# A three-helix minibinder against an Asp23/Gls24 family protein

The target is an Asp23/Gls24 family envelope stress response protein from Actinomycetes, or possibly one domain of it: MSDEATGRYLQLIKSLHDEWDLMDADNDESVRPSSRVFDSVMEAVRANARHGAEVHMPATEHGPYTMTELSLRTLVRQAVESVPLVSALCSSFEYSEAPENQRGYGQPTRVRCRISVHVTAKNYAELTARVRDAVRTSCQDNLKFAPDVDIHIEDLHDDDF

The starting design is an 84-residue minibinder: SGELEARREEARENADYVTDVAIRAKIMLESGKGDLERLRRIADFLFEAKDPIIRELEKYLGEEDIDRIRRALRLLRDAVRAQQ

Structure prediction before any mutation:
Amino acid sequence: MSDEATGRYLQLIKSLHDEWDLMDADNDESVRPSSRVFDSVMEAVRANARHGAEVHMPATEHGPYTMTELSLRTLVRQAVESVPLVSALCSSFEYSEAPENQRGYGQPTRVRCRISVHVTAKNYAELTARVRDAVRTSCQDNLKFAPDVDIHIEDLHDDDF
Amino acid sequence: SGELEARREEARENADYVTDVAIRAKIMLESGKGDLERLRRIADFLFEAKDPIIRELEKYLGEEDIDRIRRALRLLRDAVRAQQ
């Protein structure tokens, strides 16, 4: 695999983007979704990328510390995807209140993991329990505490993403 | 250096192009508008290109940006699956 092949992929994607932008400028409805739908989807994608919010974690043997919500989401996603036949879709967190006079959130009290399961899976209850245990274990190992973990199977897939 | 910052900016633009194309394709597929055969070929191309592109972009971009690309491509995959 060469950087030239990757460069060609990126050039083609840019060309597609530019083509569709030109058609949007000309009001070509064949390539234009409703502006409300487009904005809503783009906002959802971008909102998950904005998480500089501070999360004030309980003290460890090294004292109290903060993390970003992105770091927590990454930790959880890696734990979910360590389970075979499972793909993470998204996660959301509930938090306690931040300490007095501090910005952000207190510690996570609950994480809700939405997952997709490969169609070849045979025991969904067992997979759900394994995902829950993987998330709890990762939190305990890396954060020295574990929130409540809810797992929701929201989709099935038949490819390896 | 100024060269590294220029490459980071180029990578951010490329991530935005990938995300935009994936989301537009997803929305058009779900709405039934446009050339559905072409949209499916575009989706197949994006799925083929995913790993090389992510490998290149993660040299310059953080996990947040890469995660956004992955989520956009998952949305497109789900839209392709929902087509009959």

The site is largely helical. The binder's first two helices lie against the target's helix from Tyr9 to Trp20, and the first also reaches target Pro33, Phe38 and Val41. The third approaches target Val45, Ala49, Arg77 and Phe161. All structures and effects described here are computed predictions, assessed at the interface, and none is measured. Mutations are always in the binder.

## Contacts around target Leu10 and Arg77

The first step puts threonine in place of Asn14, phenylalanine in place of Tyr17 and valine in place of Leu73. The modelled interaction gets weaker. The original residues touch target Leu10, the Lys14–His17 pair and Phe161, respectively. The variant cannot be placed reliably on the target, and no single mutation can be blamed.

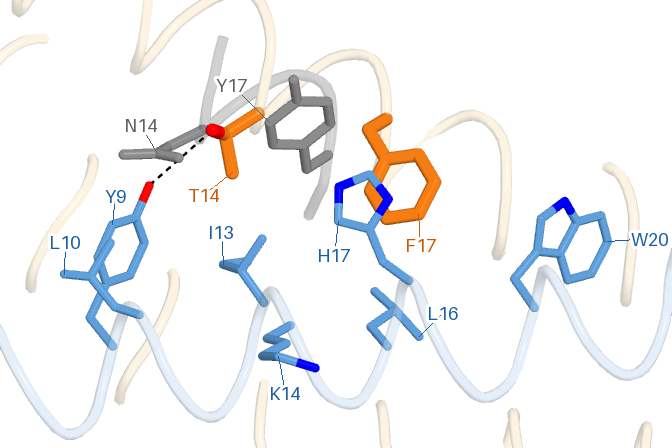
Phenylalanine in place of Tyr17 and threonine in place of Asn14 near target Leu10, Lys14 and His17, with old side chains gray, new ones orange and target residues blue. These views use one predicted model apiece and draw its polar contacts as dashes; a bond that most other predictions lack is treated as absent in the text.

With glutamate in place of Ile53, isoleucine in place of Glu63 and lysine in place of Arg77, the modelled interaction also weakens. No dependable binding arrangement emerges. Ile53 rests on target Tyr9 and Leu10, where a charge is plausibly costly, and isoleucine cannot keep Glu63's salt bridge to target Arg77. Either change could contribute, as could altering the binder's own Arg77 beside target Phe161.

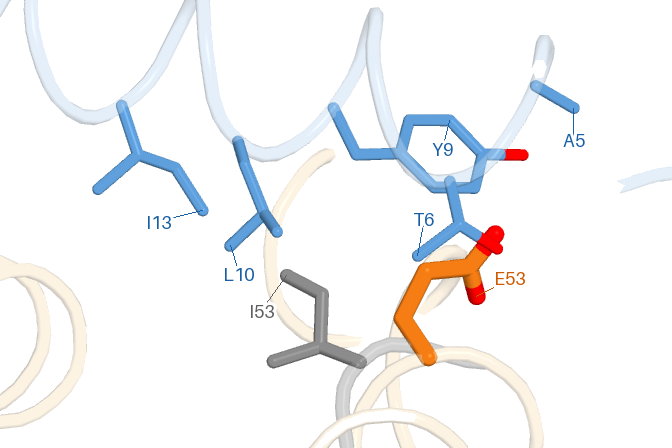
Glutamate in place of Ile53 near target Tyr9 and Leu10, with the variant laid onto the earlier design's pose.

Isoleucine in place of Asp67 makes the modelled interaction stronger. The aspartate's salt bridge to target Arg77 disappears, and the binder shifts so that isoleucine nestles against target Ala49, Gly52, Glu69, Leu70 and Arg73. Binder Lys50 and Arg74 leave target Phe161. Burying a nonpolar side chain, partly against the carbon stems of charged residues, appears to be worth more than the lost ion pair. This variant becomes the best design so far.

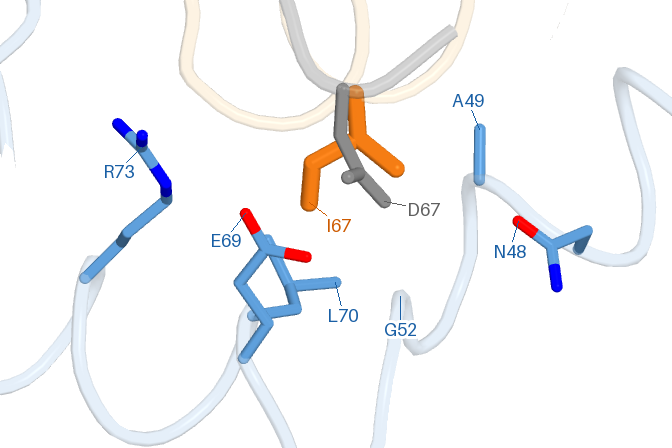
Isoleucine in place of Asp67 among target Ala49, Gly52, Glu69, Leu70 and Arg73, with the old binder laid onto the new pose.

## The first helix and its neighbors

Tryptophan in place of Arg24 leaves the modelled interaction much weaker. Arginine lies against target Trp20 and Phe38 and donates a hydrogen bond to the Trp20 backbone. The variant has no reliable placement, but a rigid, uncharged ring probably cannot match arginine's flexible reach and polar tip. The best design so far keeps Arg24.

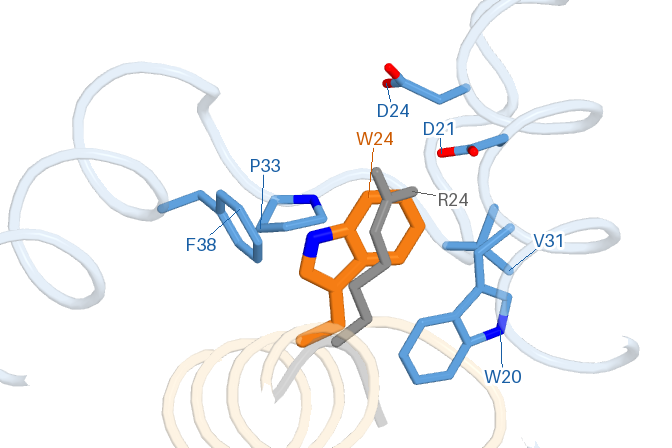
Tryptophan in place of Arg24 near target Trp20, Asp21, Asp24 and Phe38.

The next step combines valine in place of Thr19, isoleucine in place of Ala49 and leucine in place of Arg68. The modelled interaction is essentially unchanged. Valine keeps the contact with target Met42, isoleucine adds target Ile13 to Tyr9, and leucine adds target Arg46 to Val45 and Ala49. Meanwhile, binder Phe45 loses target Ile13, and binder Glu48 and Pro52 lose target Tyr9. Gains and losses may cancel, and the mutations are not kept.

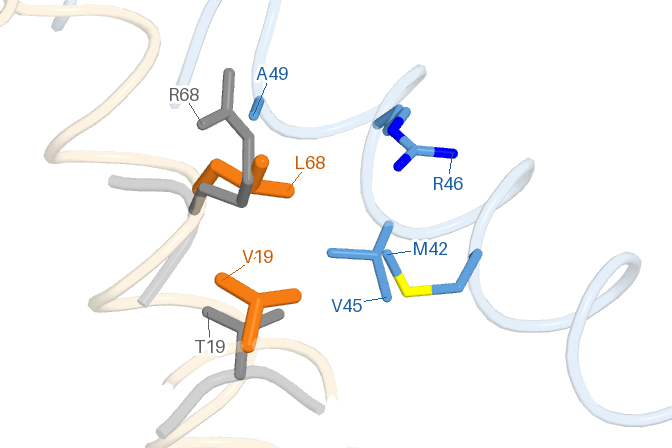
Leucine in place of Arg68 and valine in place of Thr19 beside target Met42, Val45, Arg46 and Ala49.

Asparagine in place of Tyr17 makes little difference to the modelled interaction. The smaller side chain still touches target His17 but no longer reaches Lys14, which suggests that the aromatic ring contributes little. Tyr17 stays.

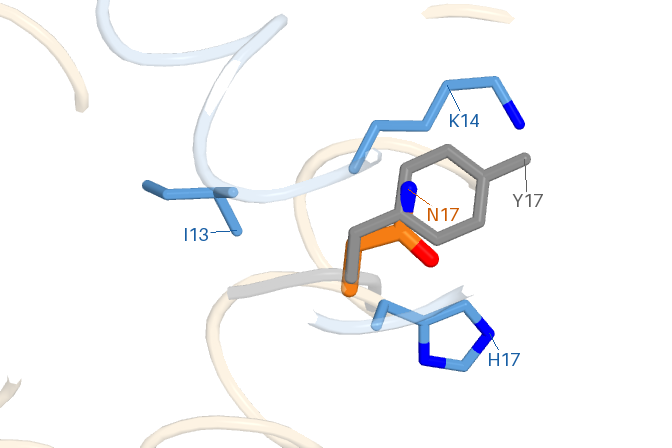
Asparagine in place of Tyr17 beside target Ile13, Lys14 and His17.

With leucine in place of Glu3, glycine in place of Ala25 and tyrosine in place of Phe45, the modelled interaction gets far weaker. The complex can no longer be predicted with confidence. Glu3 has no consistent partner and Ala25 only grazes target Trp20, whereas Phe45 sits against target Tyr9, Leu12 and Ile13. A hydroxyl may suit that nonpolar patch poorly, but glycine could also destabilize the first helix, and the effects cannot be separated.

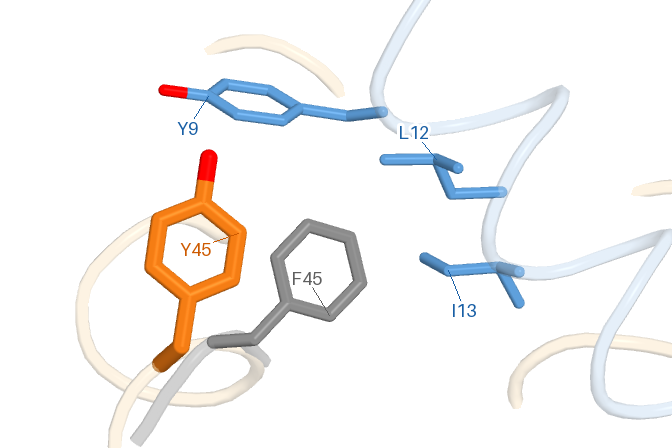
Tyrosine in place of Phe45 near target Tyr9, Leu12 and Ile13, with the variant laid onto the earlier design's pose.

Lysine in place of Arg8, glutamate in place of Ile27 and lysine in place of Arg71 together weaken the modelled interaction sharply. Again the binder's position is uncertain. Arg8 has no regular target contact, Arg71 touches target Val45 and Asn48, and both replacements preserve charge. The likeliest cause, though not isolated, is the carboxylate at position 27, where isoleucine fits among the nonpolar target residues Pro33, Val37, Phe38 and Val41.

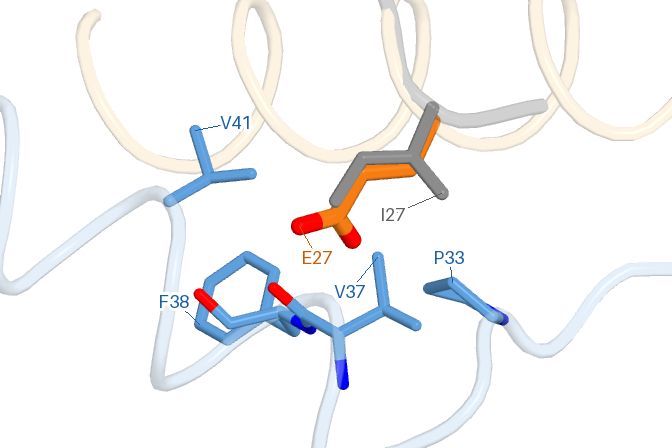
Glutamate in place of Ile27 near target Pro33, Val37, Phe38 and Val41, with the variant laid onto the earlier design's pose.

## The third helix and the contacts at positions 21 and 23

Alanine in place of Arg71 leaves the modelled interaction about as strong as before. It retains the contact with target Asn48 and gives up Val45, so the long, charged side chain seems dispensable. The best design so far is unchanged.

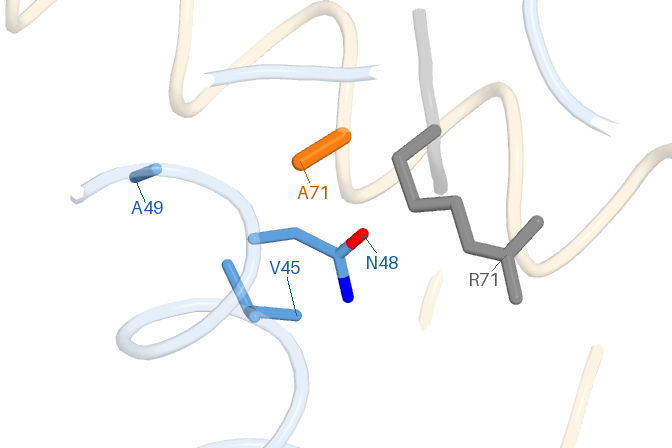
Alanine in place of Arg71 beside target Val45, Asn48 and Ala49.

The following step introduces valine in place of Ile23, aspartate in place of Glu63 and alanine in place of Arg71. The modelled interaction gets much stronger. Valine stays against target Phe38, Val41 and Met42 but releases Val45. Aspartate keeps the salt bridges to target Arg73 and Arg77 while leaving Cys90, and alanine again touches Asn48. Elsewhere, binder Glu58 gains a hydrogen bond to target Ser92.

The shorter side chains may let the helices settle more comfortably, although the contacts do not clearly explain so large a gain. Since Ala71 alone is neutral, the gain presumably needs at least one of the other mutations. All three are carried forward.

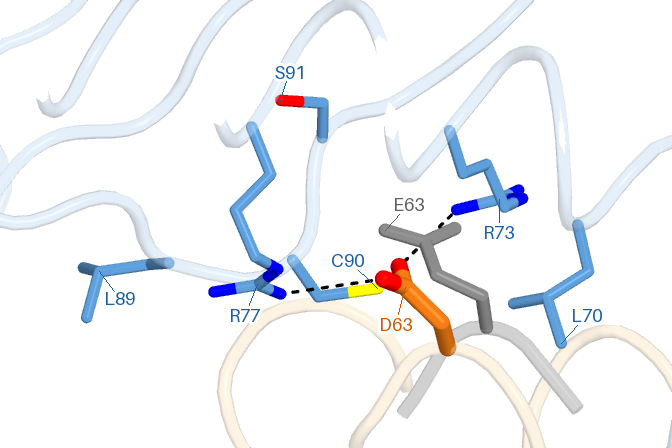
Aspartate in place of Glu63 near target Arg73, Arg77 and Cys90.

With isoleucine in place of Val21, the modelled interaction holds roughly steady. Both residues contact target Ile13, Leu16, His17 and Trp20. The extra carbon finds no new partner, and binder Arg24 loses its hydrogen bond to the target's Trp20 backbone. Valine is retained.

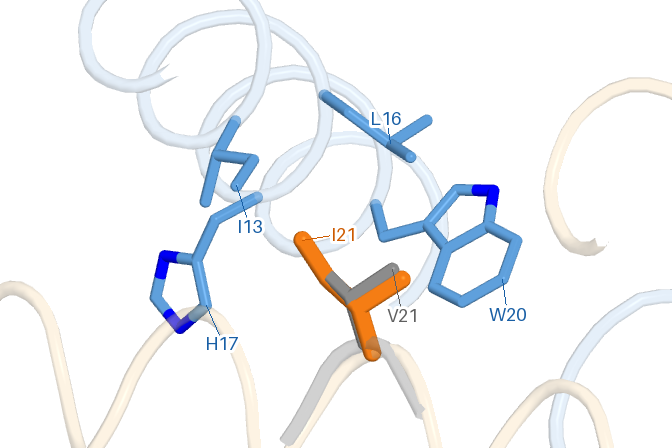
Isoleucine in place of Val21 against target Ile13, Leu16, His17 and Trp20.

Aspartate in place of Ile67, which restores the starting residue, makes the modelled interaction far weaker. It forms a salt bridge with target Arg73 and still touches Ala49, but the packing against Glu69 and Leu70 is gone. The comparison at this position has now been made in both directions, and each time nonpolar packing appears more valuable than an ion pair. Ile67 stays.

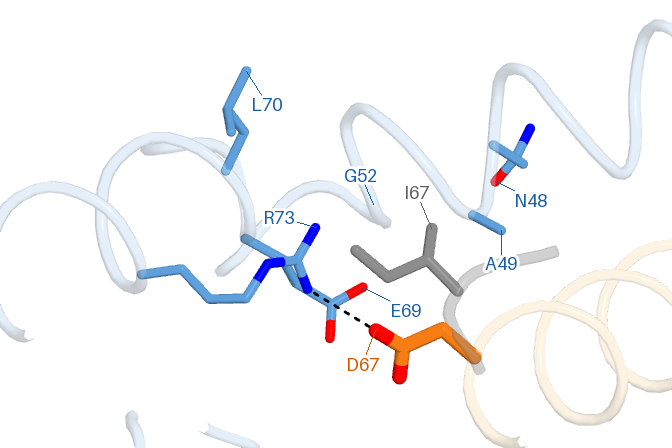
Aspartate in place of Ile67 near target Ala49, Glu69, Leu70 and Arg73.

## The surface around target Trp20, Pro33 and Val45

Tryptophan in place of Arg24, serine in place of Glu56 and tyrosine in place of Arg68 give a weaker modelled interaction. In the best design so far, Arg24 hydrogen-bonds to the backbones of target Trp20 and Val31 and forms a salt bridge with target Asp24. Tryptophan contacts target Trp20, Asp21, Pro33 and Phe38 but makes none of those polar links. Serine removes a likely repulsion from target Asp3, and tyrosine lies along target Met42, Val45 and Arg46. Any benefit from these is evidently outweighed.

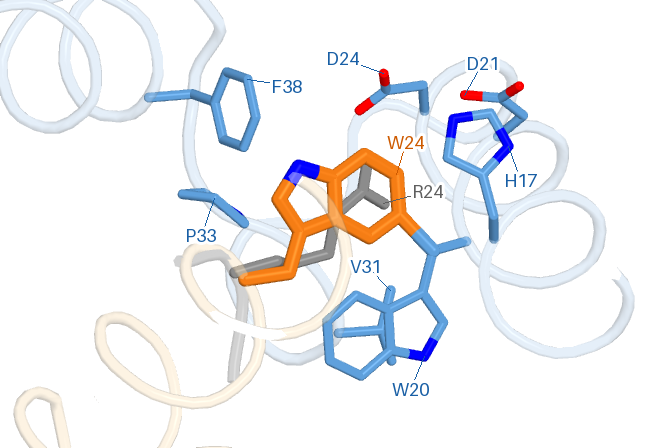
Tryptophan in place of Arg24 near target Trp20, Asp21, Asp24, Pro33 and Phe38.

Phenylalanine in place of Ile27 greatly weakens the modelled interaction. The ring keeps target Pro33 and Val37 and reaches Arg32, but loses Phe38 and Val41. Binder Val23 also parts from target Phe38. Being hydrophobic is apparently not enough here, and the ring may be too bulky for the space isoleucine fills.

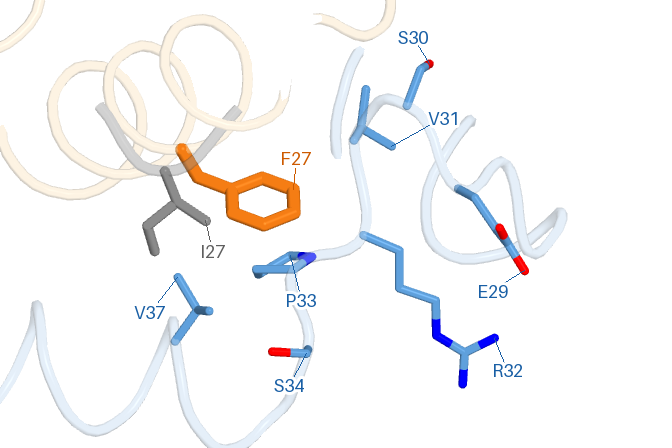
Phenylalanine in place of Ile27 beside target Arg32, Pro33 and Val37.

With tryptophan in place of Arg24, proline in place of Leu36 and tyrosine in place of Arg68, the modelled interaction gets weaker. Tryptophan touches target Trp20, Met23 and Pro33 without arginine's polar bonds, and tyrosine covers target Val45, Arg46 and Ala49. Binder Val21 loses target Ile13 and Trp20. Position 36 has no lasting target contact in either form, though proline could disturb the second helix.

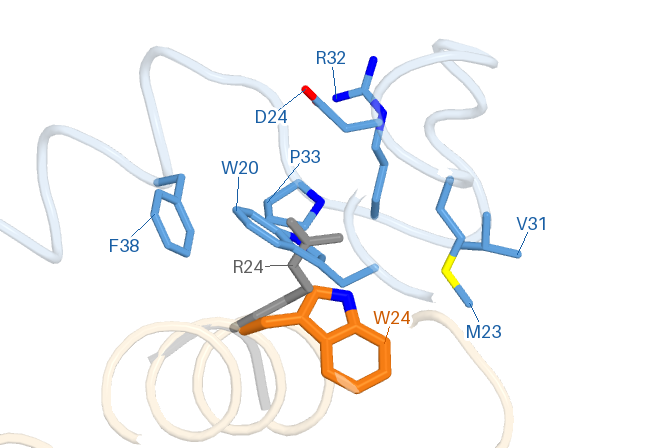
Tryptophan in place of Arg24 near target Trp20, Met23, Asp24 and Pro33.

Another step combines tryptophan in place of Arg24, tyrosine in place of Lys26 and tyrosine in place of Arg68. Here too the modelled interaction weakens. Tyr26 contacts target Val41 just as lysine does, Tyr68 lies along target Met42, Val45 and Arg46, and Trp24 offers only packing against target Trp20 and Pro33. The loss of arginine's polar bonds is the probable common cause in the Trp24 variants. Tyr68 is never tested alone, so its own effect is unknown.

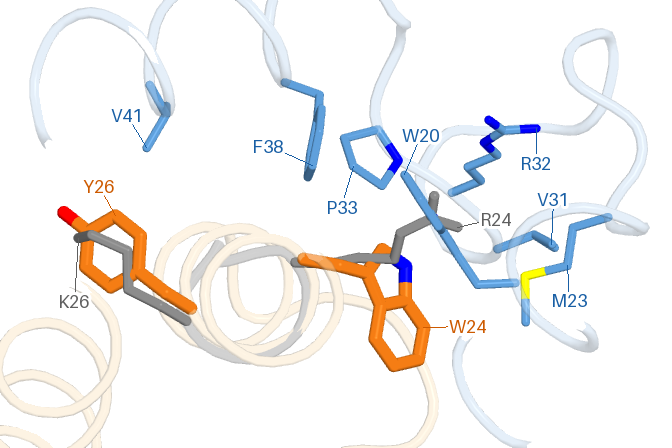
Tryptophan in place of Arg24 and tyrosine in place of Lys26 near target Trp20, Pro33 and Val41.

Methionine in place of Val18, glycine in place of Ile27 and glycine in place of Arg68 make the modelled interaction much weaker. Methionine keeps the contact with target Ile13, but Gly27 scarcely meets target Pro33, Val37 and Val41, and Gly68 only brushes target Val45 and Ala49. The glycines probably remove useful packing and may loosen their helices, though their shares are unresolved. None of these mutations is kept.

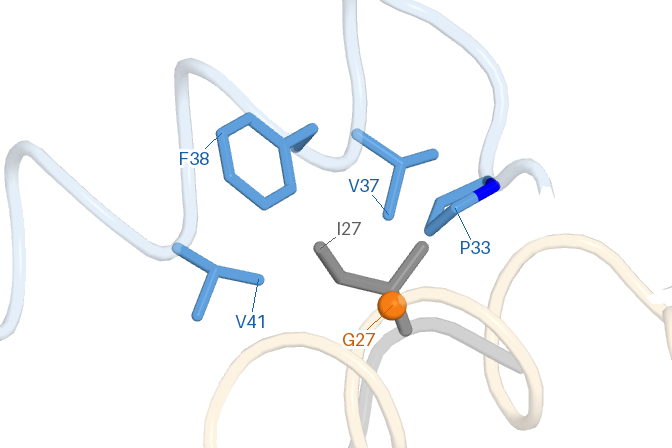
Glycine in place of Ile27 beside target Pro33, Val37, Phe38 and Val41.

## The complete interface

The best design overall has valine in place of Ile23, aspartate in place of Glu63, isoleucine in place of Asp67 and alanine in place of Arg71. Its modelled interaction is far stronger than that of the starting design, and its interface is predicted with confidence.

The final sequence is: SGELEARREEARENADYVTDVAVRAKIMLESGKGDLERLRRIADFLFEAKDPIIRELEKYLGDEDIIRIRAALRLLRDAVRAQQ

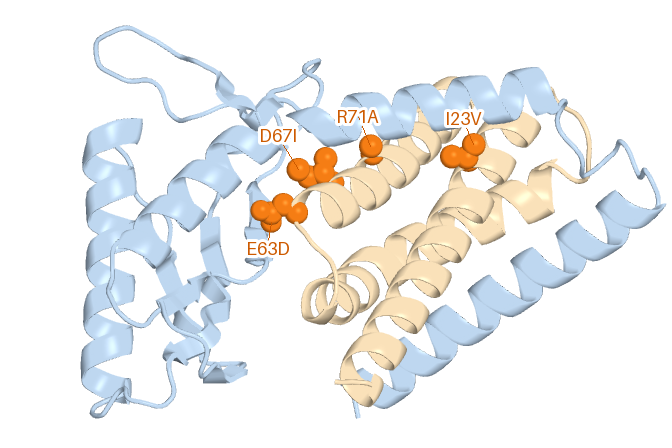
The whole final complex, with the target pale blue, the binder pale orange and the side chains that differ from the start as orange spheres.

## What the target wants from a binder

The clearest preferences in the predictions concern three binder positions. Position 67 favors a branched nonpolar side chain against target Ala49, Glu69, Leu70 and Arg73. Position 27 favors isoleucine among target Pro33, Val37, Phe38 and Val41. Position 24 favors arginine, which packs against target Trp20 while bonding to the backbone and to target Asp24.

Around these, the predictions favor nonpolar residues along the target's Tyr9–Trp20 helix, including valine or isoleucine at binder position 21, Phe45 and Ile53, although the evidence for the last two comes from combined mutations. They also favor the compact binder set of Val23, Asp63 and Ala71, with the acid facing target Arg73 and Arg77. Positions 17 and 71 appear to tolerate smaller residues.

The predictions argue against aspartate at position 67, tryptophan at 24 and phenylalanine at 27. With less certainty, they also argue against charge at 27 or 53, a hydroxyl on the ring at 45, and glycine in the contacting helices.